The target is an acyl carrier protein from Aquimarina.

Target sequence: MENLLDEIAEIIAPIAECDIADVTPDVNLPNTLGVDSLRGLEIMVMIERKFKVKLSEERLQEMTTPKRIANMITEQL

Starting minibinder sequence: MSYLERIIRIFRYVIIAYYKYGGEGLGFDLEEVLRVWEKVKKDPKNLTLEDFKILREVLEIARDILEQ

Predicted starting complex, target first:
């Protein structure tokens, strides 16, 4: 889990244009880091490629924290 | 450059690649890509789920091209 969260943060920080230290497991991605739907979709695409999972566009609204993203990844493995 | 401007330029890049390098084998619907490109430029806050499916394809193709 911690290794997974680190990898997720490495994807999120450049797209959100924020410090990687700010990408904590419970941080609110839309409200605190300004991750809108376009940034969220790009994050989703990079997650799918890195972890070889399929996520659905319908689930973009569920990607509210890095921990939630990690859970979405693990349920697809 | 702003994030929105970057997304708009990614669309242009993929569309140009489609025409220049024979992108029919890329498996995307050019009419839909052009429609979504215009919508992103004019009304990015009101994208539908169908629009996001098209945007996803554009992002995948751009990444594939850049990673070649």
């Amino acid at each position: 889990m911690e290794n997974l969260l680190d990898e997720i943060a490495e994807i999120i920080a450049p797209i959100a244009e924020c410090d990687i230290a700010d990408v904590t497991p419970d941080v609110n991605l839309p409200n605190t880091l300004g991750v809108d739907s376009l940034r969220g979709l790009e994050i989703m695409v990079m997650i799918e490629r890195k972890f070889k999972v399929k996520l659905s566009e319908e689930r973009l609204q569920e990607m509210t924290t890095p921990k939630r993203i990690a859970n979405m990844i693990t349920e697809q493995l | 450059m702003s994030y929105l401007e970057r997304i708009i330029r990614i669309f242009r890049y993929v569309i140009i690649a489609y025409y220049k390098y024979g992108g029919e084998g890329l498996g995307f619907d050019l009419e839909e890509v052009l429609r979504v490109w215009e919508k992103v430029k004019k009304d990015p806050k009101n994208l539908t789920l169908e629009d996001f499916k098209i945007l996803r394809e554009v992002l995948e193709i751009a990444r594939d091209i850049l990673e070649q």

All structures and binding changes described here are computed by a prediction model, not measured.

Under the mutations arginine 6 to tyrosine and phenylalanine 52 to leucine, predicted affinity falls below that of the starting design, which is the first reference. In the reference, Arg6 on the binder's first helix forms a salt bridge with the target's Glu42, while Phe52 on its third helix rests against the target's Ser37 and Leu41. The candidate cannot be placed reliably. Losing the charge pair may matter, but the two effects cannot be separated.

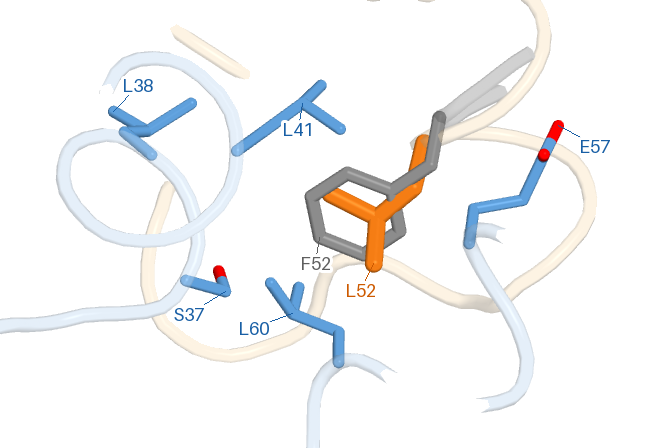
Phenylalanine 52 to leucine near the target's Ser37 and Leu41, with the old side chain gray, the new one orange and target residues blue. Dashes in these pictures mark polar contacts in a single prediction; only those that persist from model to model count as bonds in the text.

The tyrosine 3 to glutamate candidate is predicted to bind less strongly. Tyr3, on the first helix, lies against the target's Leu38, Arg39 and Glu42, hydrogen bonding to Glu42 and the Leu38 backbone. Glutamate removes the ring and brings negative charge toward Glu42, which may explain why no dependable binding arrangement emerges.

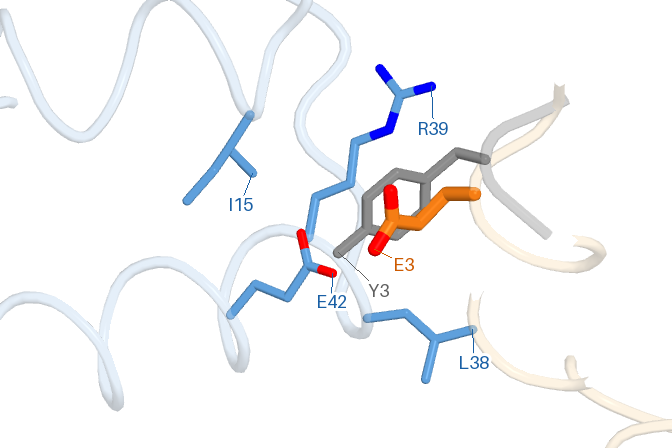
Tyrosine 3 to glutamate, with the target's Ile15, Leu38, Arg39 and Glu42.

Once lysine 53 is changed to proline, the predicted interaction is undermined. Lys53 leans on the target's Glu57, whereas the candidate's position is uncertain. Proline lacks a backbone amide hydrogen and may distort the third helix.

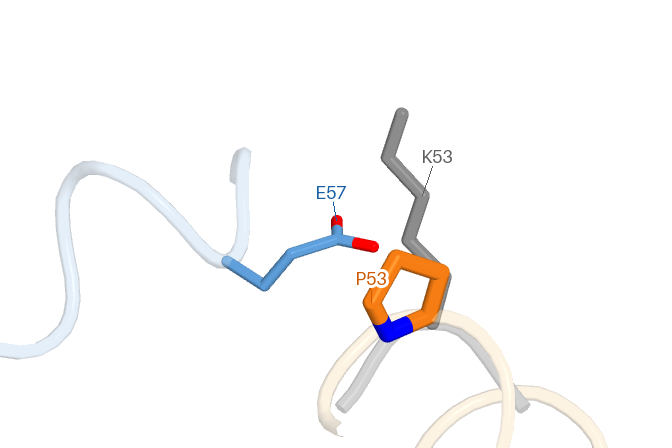
Lysine 53 to proline, beside the target's Glu57.

For tyrosine 3 to glutamate together with arginine 56 to phenylalanine, the computed verdict is destabilizing for binding. Arg56, on the third helix, touches the target's Leu41, pairs with Glu48 and Glu57, and hydrogen bonds to the backbone of the target's Leu55. Phenylalanine can supply none of these polar interactions, and the placement is again unreliable. Since Glu3 is unfavorable alone, the cost of Phe56 remains unknown.

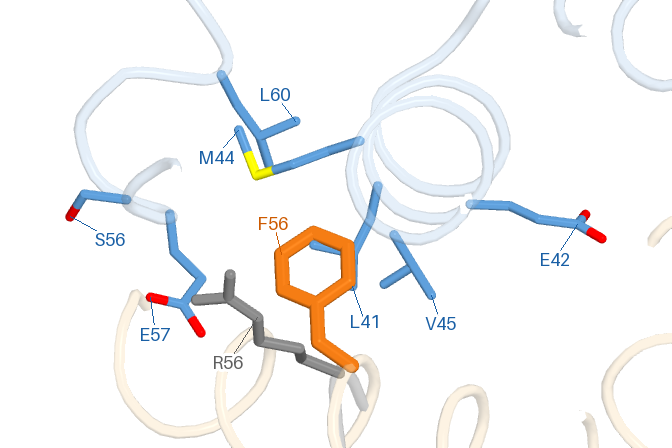
Arginine 56 to phenylalanine, laid onto the earlier design's pose, with the target's Leu41, Met44, Val45 and Glu57.

Next to the reference, the candidate with arginine 56 to lysine and glutamate 67 to aspartate is predicted to bind far better. Lys56 gives up the target's Glu57 but keeps the Leu41 contact, the Glu48 salt bridge and the backbone hydrogen bond. Asp67, near the binder's C-terminus, pairs with the target's Arg49 as glutamate did. Shorter side chains with the same charges may fit more comfortably, though the contacts do not explain so large a gain or assign it to either mutation. This candidate becomes the reference.

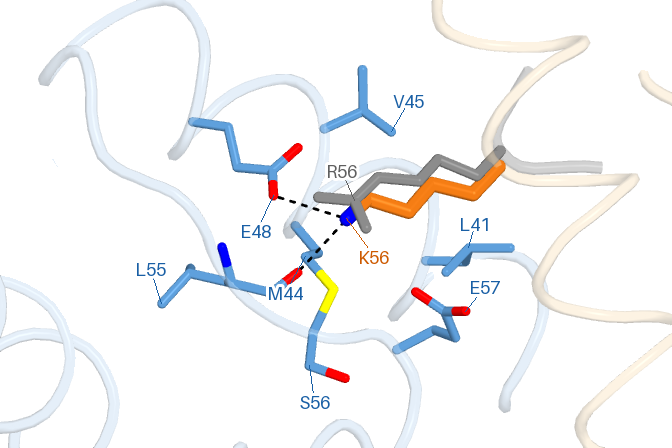
Arginine 56 to lysine, with the target's Leu41, Glu48, Leu55 and Glu57.

If leucine 4 is changed to phenylalanine, the target is expected to find the binder a much looser partner. Leu4, on the first helix, only grazes the target's Leu38, and Phe4 makes no lasting contact. So small a difference hardly accounts for the drop; the ring might disturb the binder's own packing.

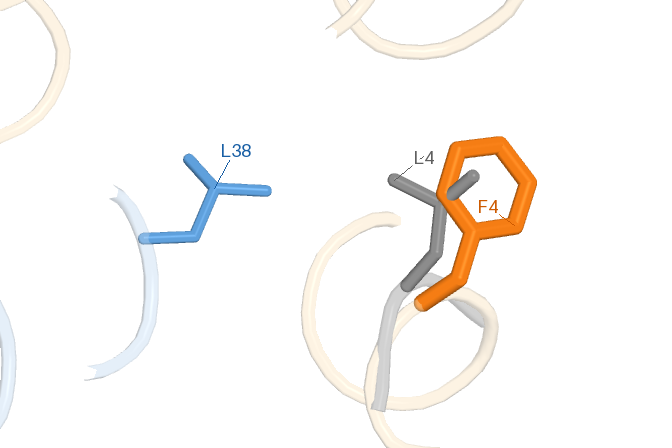
Leucine 4 to phenylalanine, near the target's Leu38.

Under phenylalanine 52 to methionine, predicted affinity moves upward. In the reference, Phe52 touches the target's Ser37, whereas Met52 settles against Leu41, a plausible match for a flexible, nonpolar chain. Elsewhere, Tyr3 reaches the target's Ile15 and Arg63 gains a backbone hydrogen bond to the target's Arg49, while Lys56 and Leu59 lose touch with the target's Leu41 and Val45, respectively. The benefit may therefore involve a wider adjustment. Met52 joins the reference.

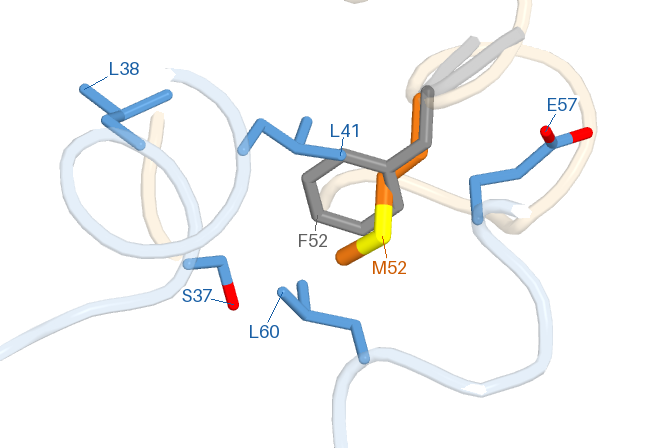
Phenylalanine 52 to methionine, with the target's Ser37, Leu38 and Leu41.

The candidate with the binder's leucine 55 changed to threonine is expected to bind more strongly. Both side chains rest on the target's Leu41 from the third helix, but with threonine the binder's loop residue Leu47 also meets the target's Leu38. The smaller residue may let the surfaces sit closer. Thr55 is carried forward.

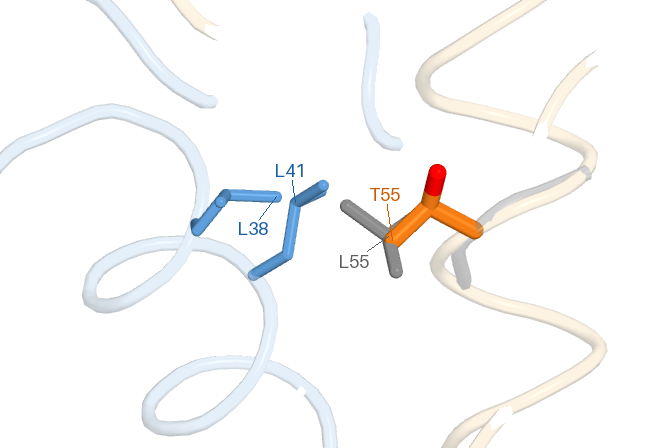
Leucine 55 to threonine, with the target's Leu38 and Leu41.

Once leucine 49 is changed to lysine, the modelled interaction is severely weakened. Leu49, early in the third helix, lies against Glu57 and Glu58 in a target loop. Lysine might seem a natural partner for these acids, yet it holds neither. Ile7 also leaves the target's Leu38, although Met52 gains the target's Ser37. Nonpolar packing appears more useful here than opposite charge.

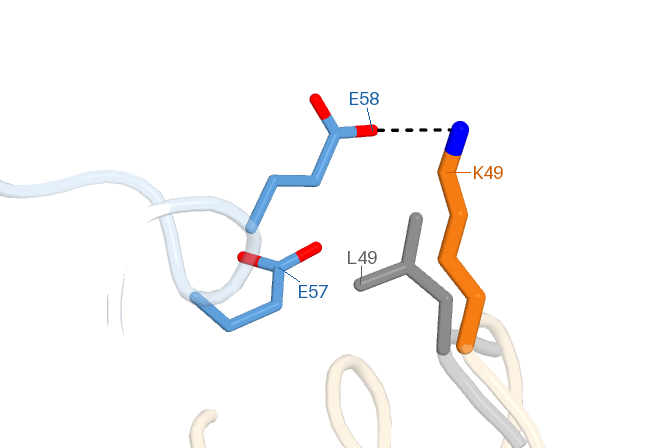
Leucine 49 to lysine, beside the target's Glu57 and Glu58.

Valine 14 to alanine with leucine 59 to isoleucine is computed to be strongly destabilizing for binding. Position 14, on the first helix, has no persistent target contact in either form. Ile59, on the third, keeps the target's Leu41 and Glu42 and adds Val45, while Arg63 stops packing against the target's Arg49. These shifts explain little. A cavity within the binder or isoleucine's branching close to the backbone could be responsible.

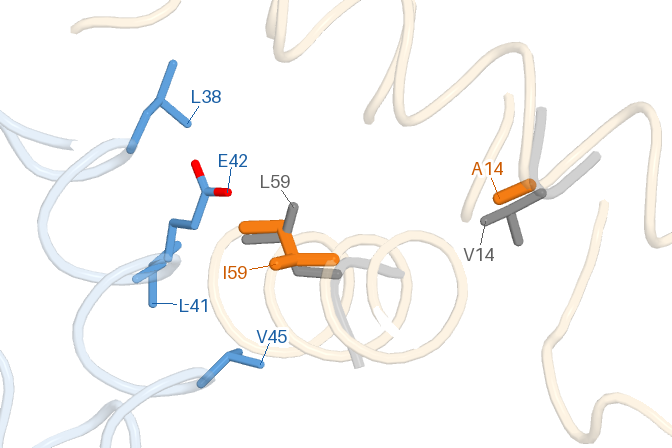
Leucine 59 to isoleucine and valine 14 to alanine, with the target's Leu41, Glu42 and Val45.

Compared with the reference, lysine 53 to serine plus threonine 55 to isoleucine gives poorer predicted binding. Ser53 stays against the target's Glu57 and adds a hydrogen bond to it, while Ile55 reaches the target's Leu38 as well as Leu41. The added contacts do not explain the decline, which could reflect the lost positive charge or renewed bulk at position 55.

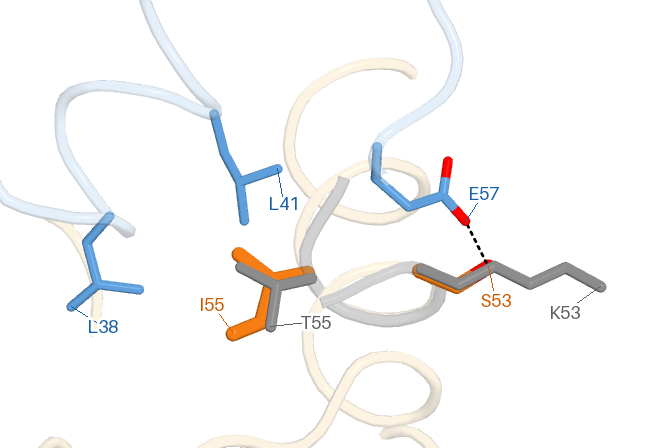
Threonine 55 to isoleucine and lysine 53 to serine, with the target's Leu38, Leu41 and Glu57.

If leucine 4 is changed to lysine, the binder should make a looser partner, according to the model. The faint contact with the target's Leu38 disappears, as it does with phenylalanine. That both an aromatic and a charged replacement fare worse suggests leucine's shape matters, perhaps in seating the first helix.

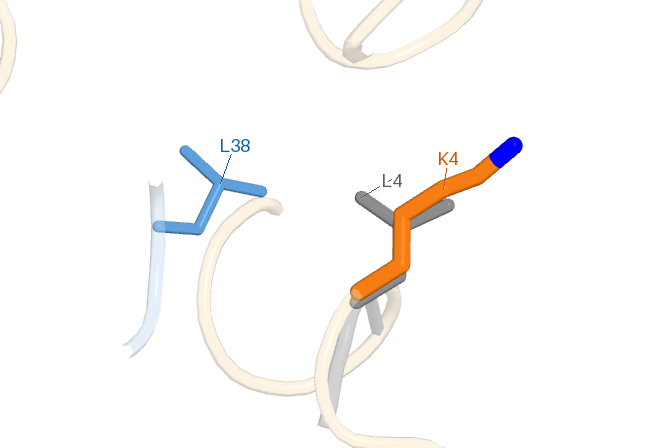
Leucine 4 to lysine, near the target's Leu38.

Under isoleucine 7 to valine and leucine 49 to tyrosine, computed affinity moves downward. The shorter Val7 no longer reaches the target's Leu38 from the first helix, and Leu47 loses that contact too. Tyr49 keeps the target's Glu58 but not Glu57. Packing thins at both sites, so either mutation could contribute.

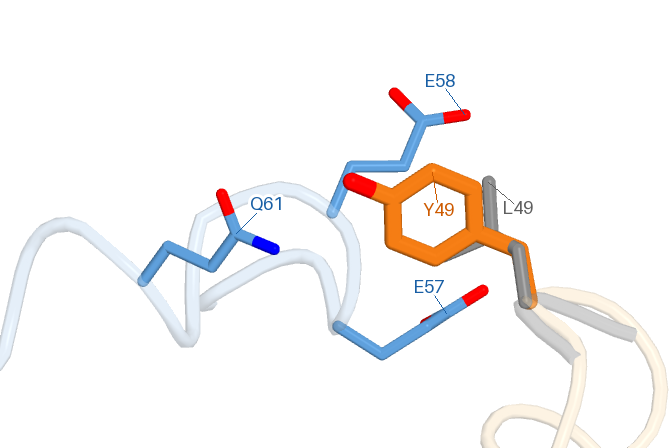
Leucine 49 to tyrosine, with the target's Glu57, Glu58 and Gln61.

The candidate with methionine 52 to leucine and arginine 63 to isoleucine is predicted to bind less tightly. Leu52 still touches the target's Leu41. On the same helix, Arg63 pairs with the target's Glu42, lies against Met46 and Arg49 and makes a backbone hydrogen bond to Arg49; Ile63 only packs against Val45 and Arg49. Lys56 gains the target's Leu41 and Glu57, while Ile7 loses the target's Leu38. The missing polar interactions are a plausible cause, though Leu52 may share responsibility.

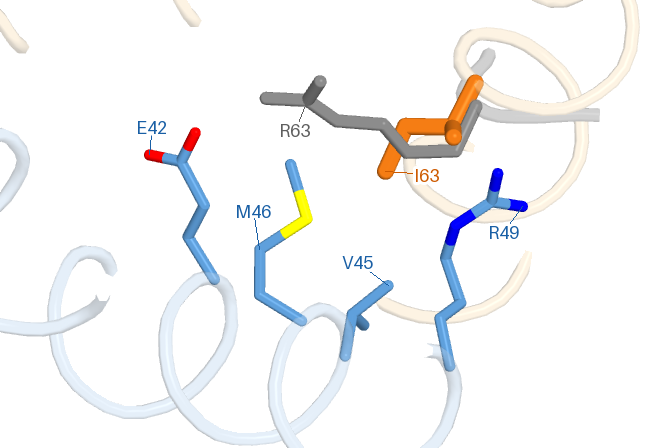
Arginine 63 to isoleucine, with the target's Glu42, Val45, Met46 and Arg49.

Once arginine 6 is changed to aspartate and lysine 53 to arginine, the predicted interaction is greatly undermined. Arg53 rests on the target's Glu57 just as lysine does, but Asp6 forfeits the salt bridge to the target's Glu42. Reversing the charge near that acid is the likelier explanation, although it is not tested alone.

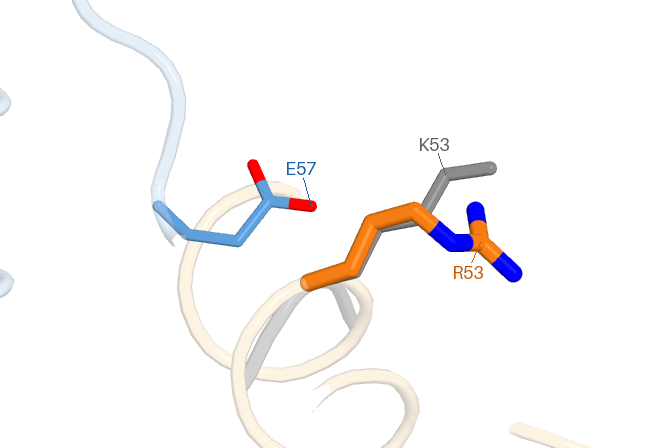
Lysine 53 to arginine, beside the target's Glu57.

For tryptophan 37 to lysine, the computed verdict is roughly neutral. This position on the binder's second helix has no stable target contact with either residue, which may explain its tolerance. Val40 gains a contact with the target's Leu38 as Ile7 loses one. The reference is retained.

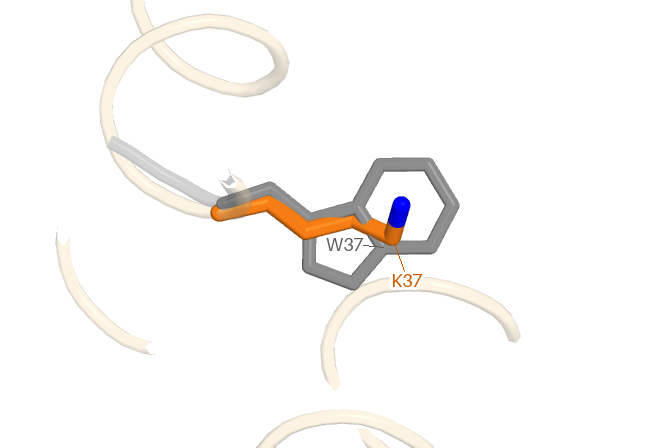
Tryptophan 37 to lysine, with no target residue close enough to be drawn.

Next to the reference, the aspartate 64 to asparagine candidate is predicted to bind about equally well. A salt bridge from the third helix to the target's Arg49 becomes a hydrogen bond, and Ile7 again leaves the target's Leu38. A neutral polar partner may suffice with Asp67 close by. Asp64 stays.

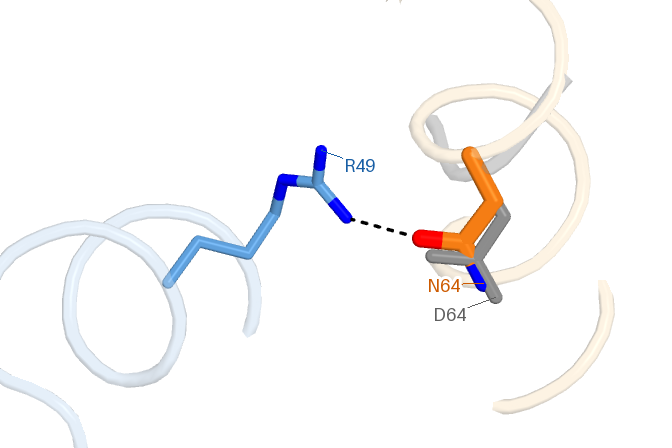
Aspartate 64 to asparagine, beside the target's Arg49.

If methionine 52 and lysine 53 are both changed to tyrosine, the target is expected to find a far looser partner. In the reference these residues meet the target's Leu41 and Glu57, respectively, but the candidate has no trustworthy bound position. Adjacent rings may crowd this stretch, consistent with the preference for methionine over phenylalanine at position 52.

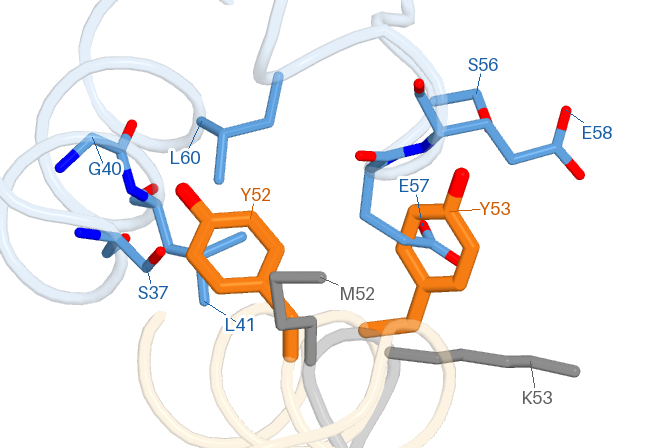
Methionine 52 and lysine 53 to tyrosine, laid onto the earlier design's pose, with the target's Ser37, Leu41 and Glu57.

Under glutamate 60 to arginine, predicted affinity hardly moves. Glu60, on the third helix, rests on the target's Val45 but sits near the like-charged Glu48. Arginine removes that mismatch yet only brushes the target's Val45 and Arg49, while Lys56 picks up the target's Glu57. Relieved repulsion and lost packing may offset each other, and Glu60 is kept.

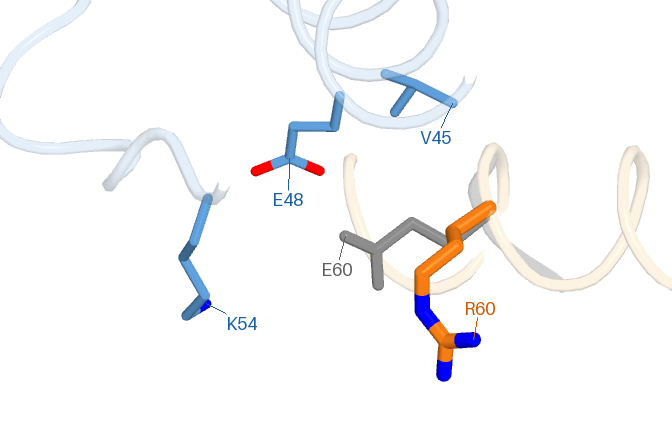
Glutamate 60 to arginine, with the target's Val45, Glu48 and Lys54.

The best design overall combines arginine 56 to lysine, glutamate 67 to aspartate, phenylalanine 52 to methionine and leucine 55 to threonine. It is predicted to bind far better than the starting design, with a confidently modelled interface.

Final sequence: MSYLERIIRIFRYVIIAYYKYGGEGLGFDLEEVLRVWEKVKKDPKNLTLEDMKITKEVLEIARDILDQ

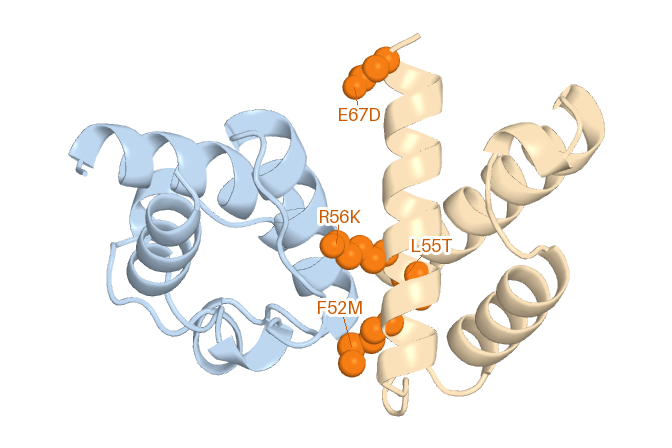
The final complex, with the target pale blue, the binder pale orange and side chains that differ from the start shown as orange spheres.

The predictions favor a binder that covers the target's helical face around Leu38, Leu41 and Val45 with well-fitted side chains. On the binder, that means Tyr3 for both packing and hydrogen bonding, flexible Met52, small Thr55 and nonpolar Leu59, with Ile7 and Leu47 in support. Leucine is also preferred at position 49, against the target's acidic loop, and at position 4, despite its scant contact.

Around this patch, the favored design uses complementary charges: Arg6 and Arg63 for the target's Glu42, Lys56 for its Glu48, and Asp64 and Asp67 for its Arg49. Much of the support for these comes from paired mutations, so individual contributions remain uncertain. Position 64 tolerates a neutral amide, position 60 a charge reversal and position 37 a lysine.

The predictions argue against acids at binder positions 3 and 6, proline at 53, aromatic bulk at 4 and 52, and lysine at 4 or 49. An extra contact or a nearby opposite charge does not by itself improve predicted binding; the computed gains here come from modest reductions in side-chain size that preserve the existing charges.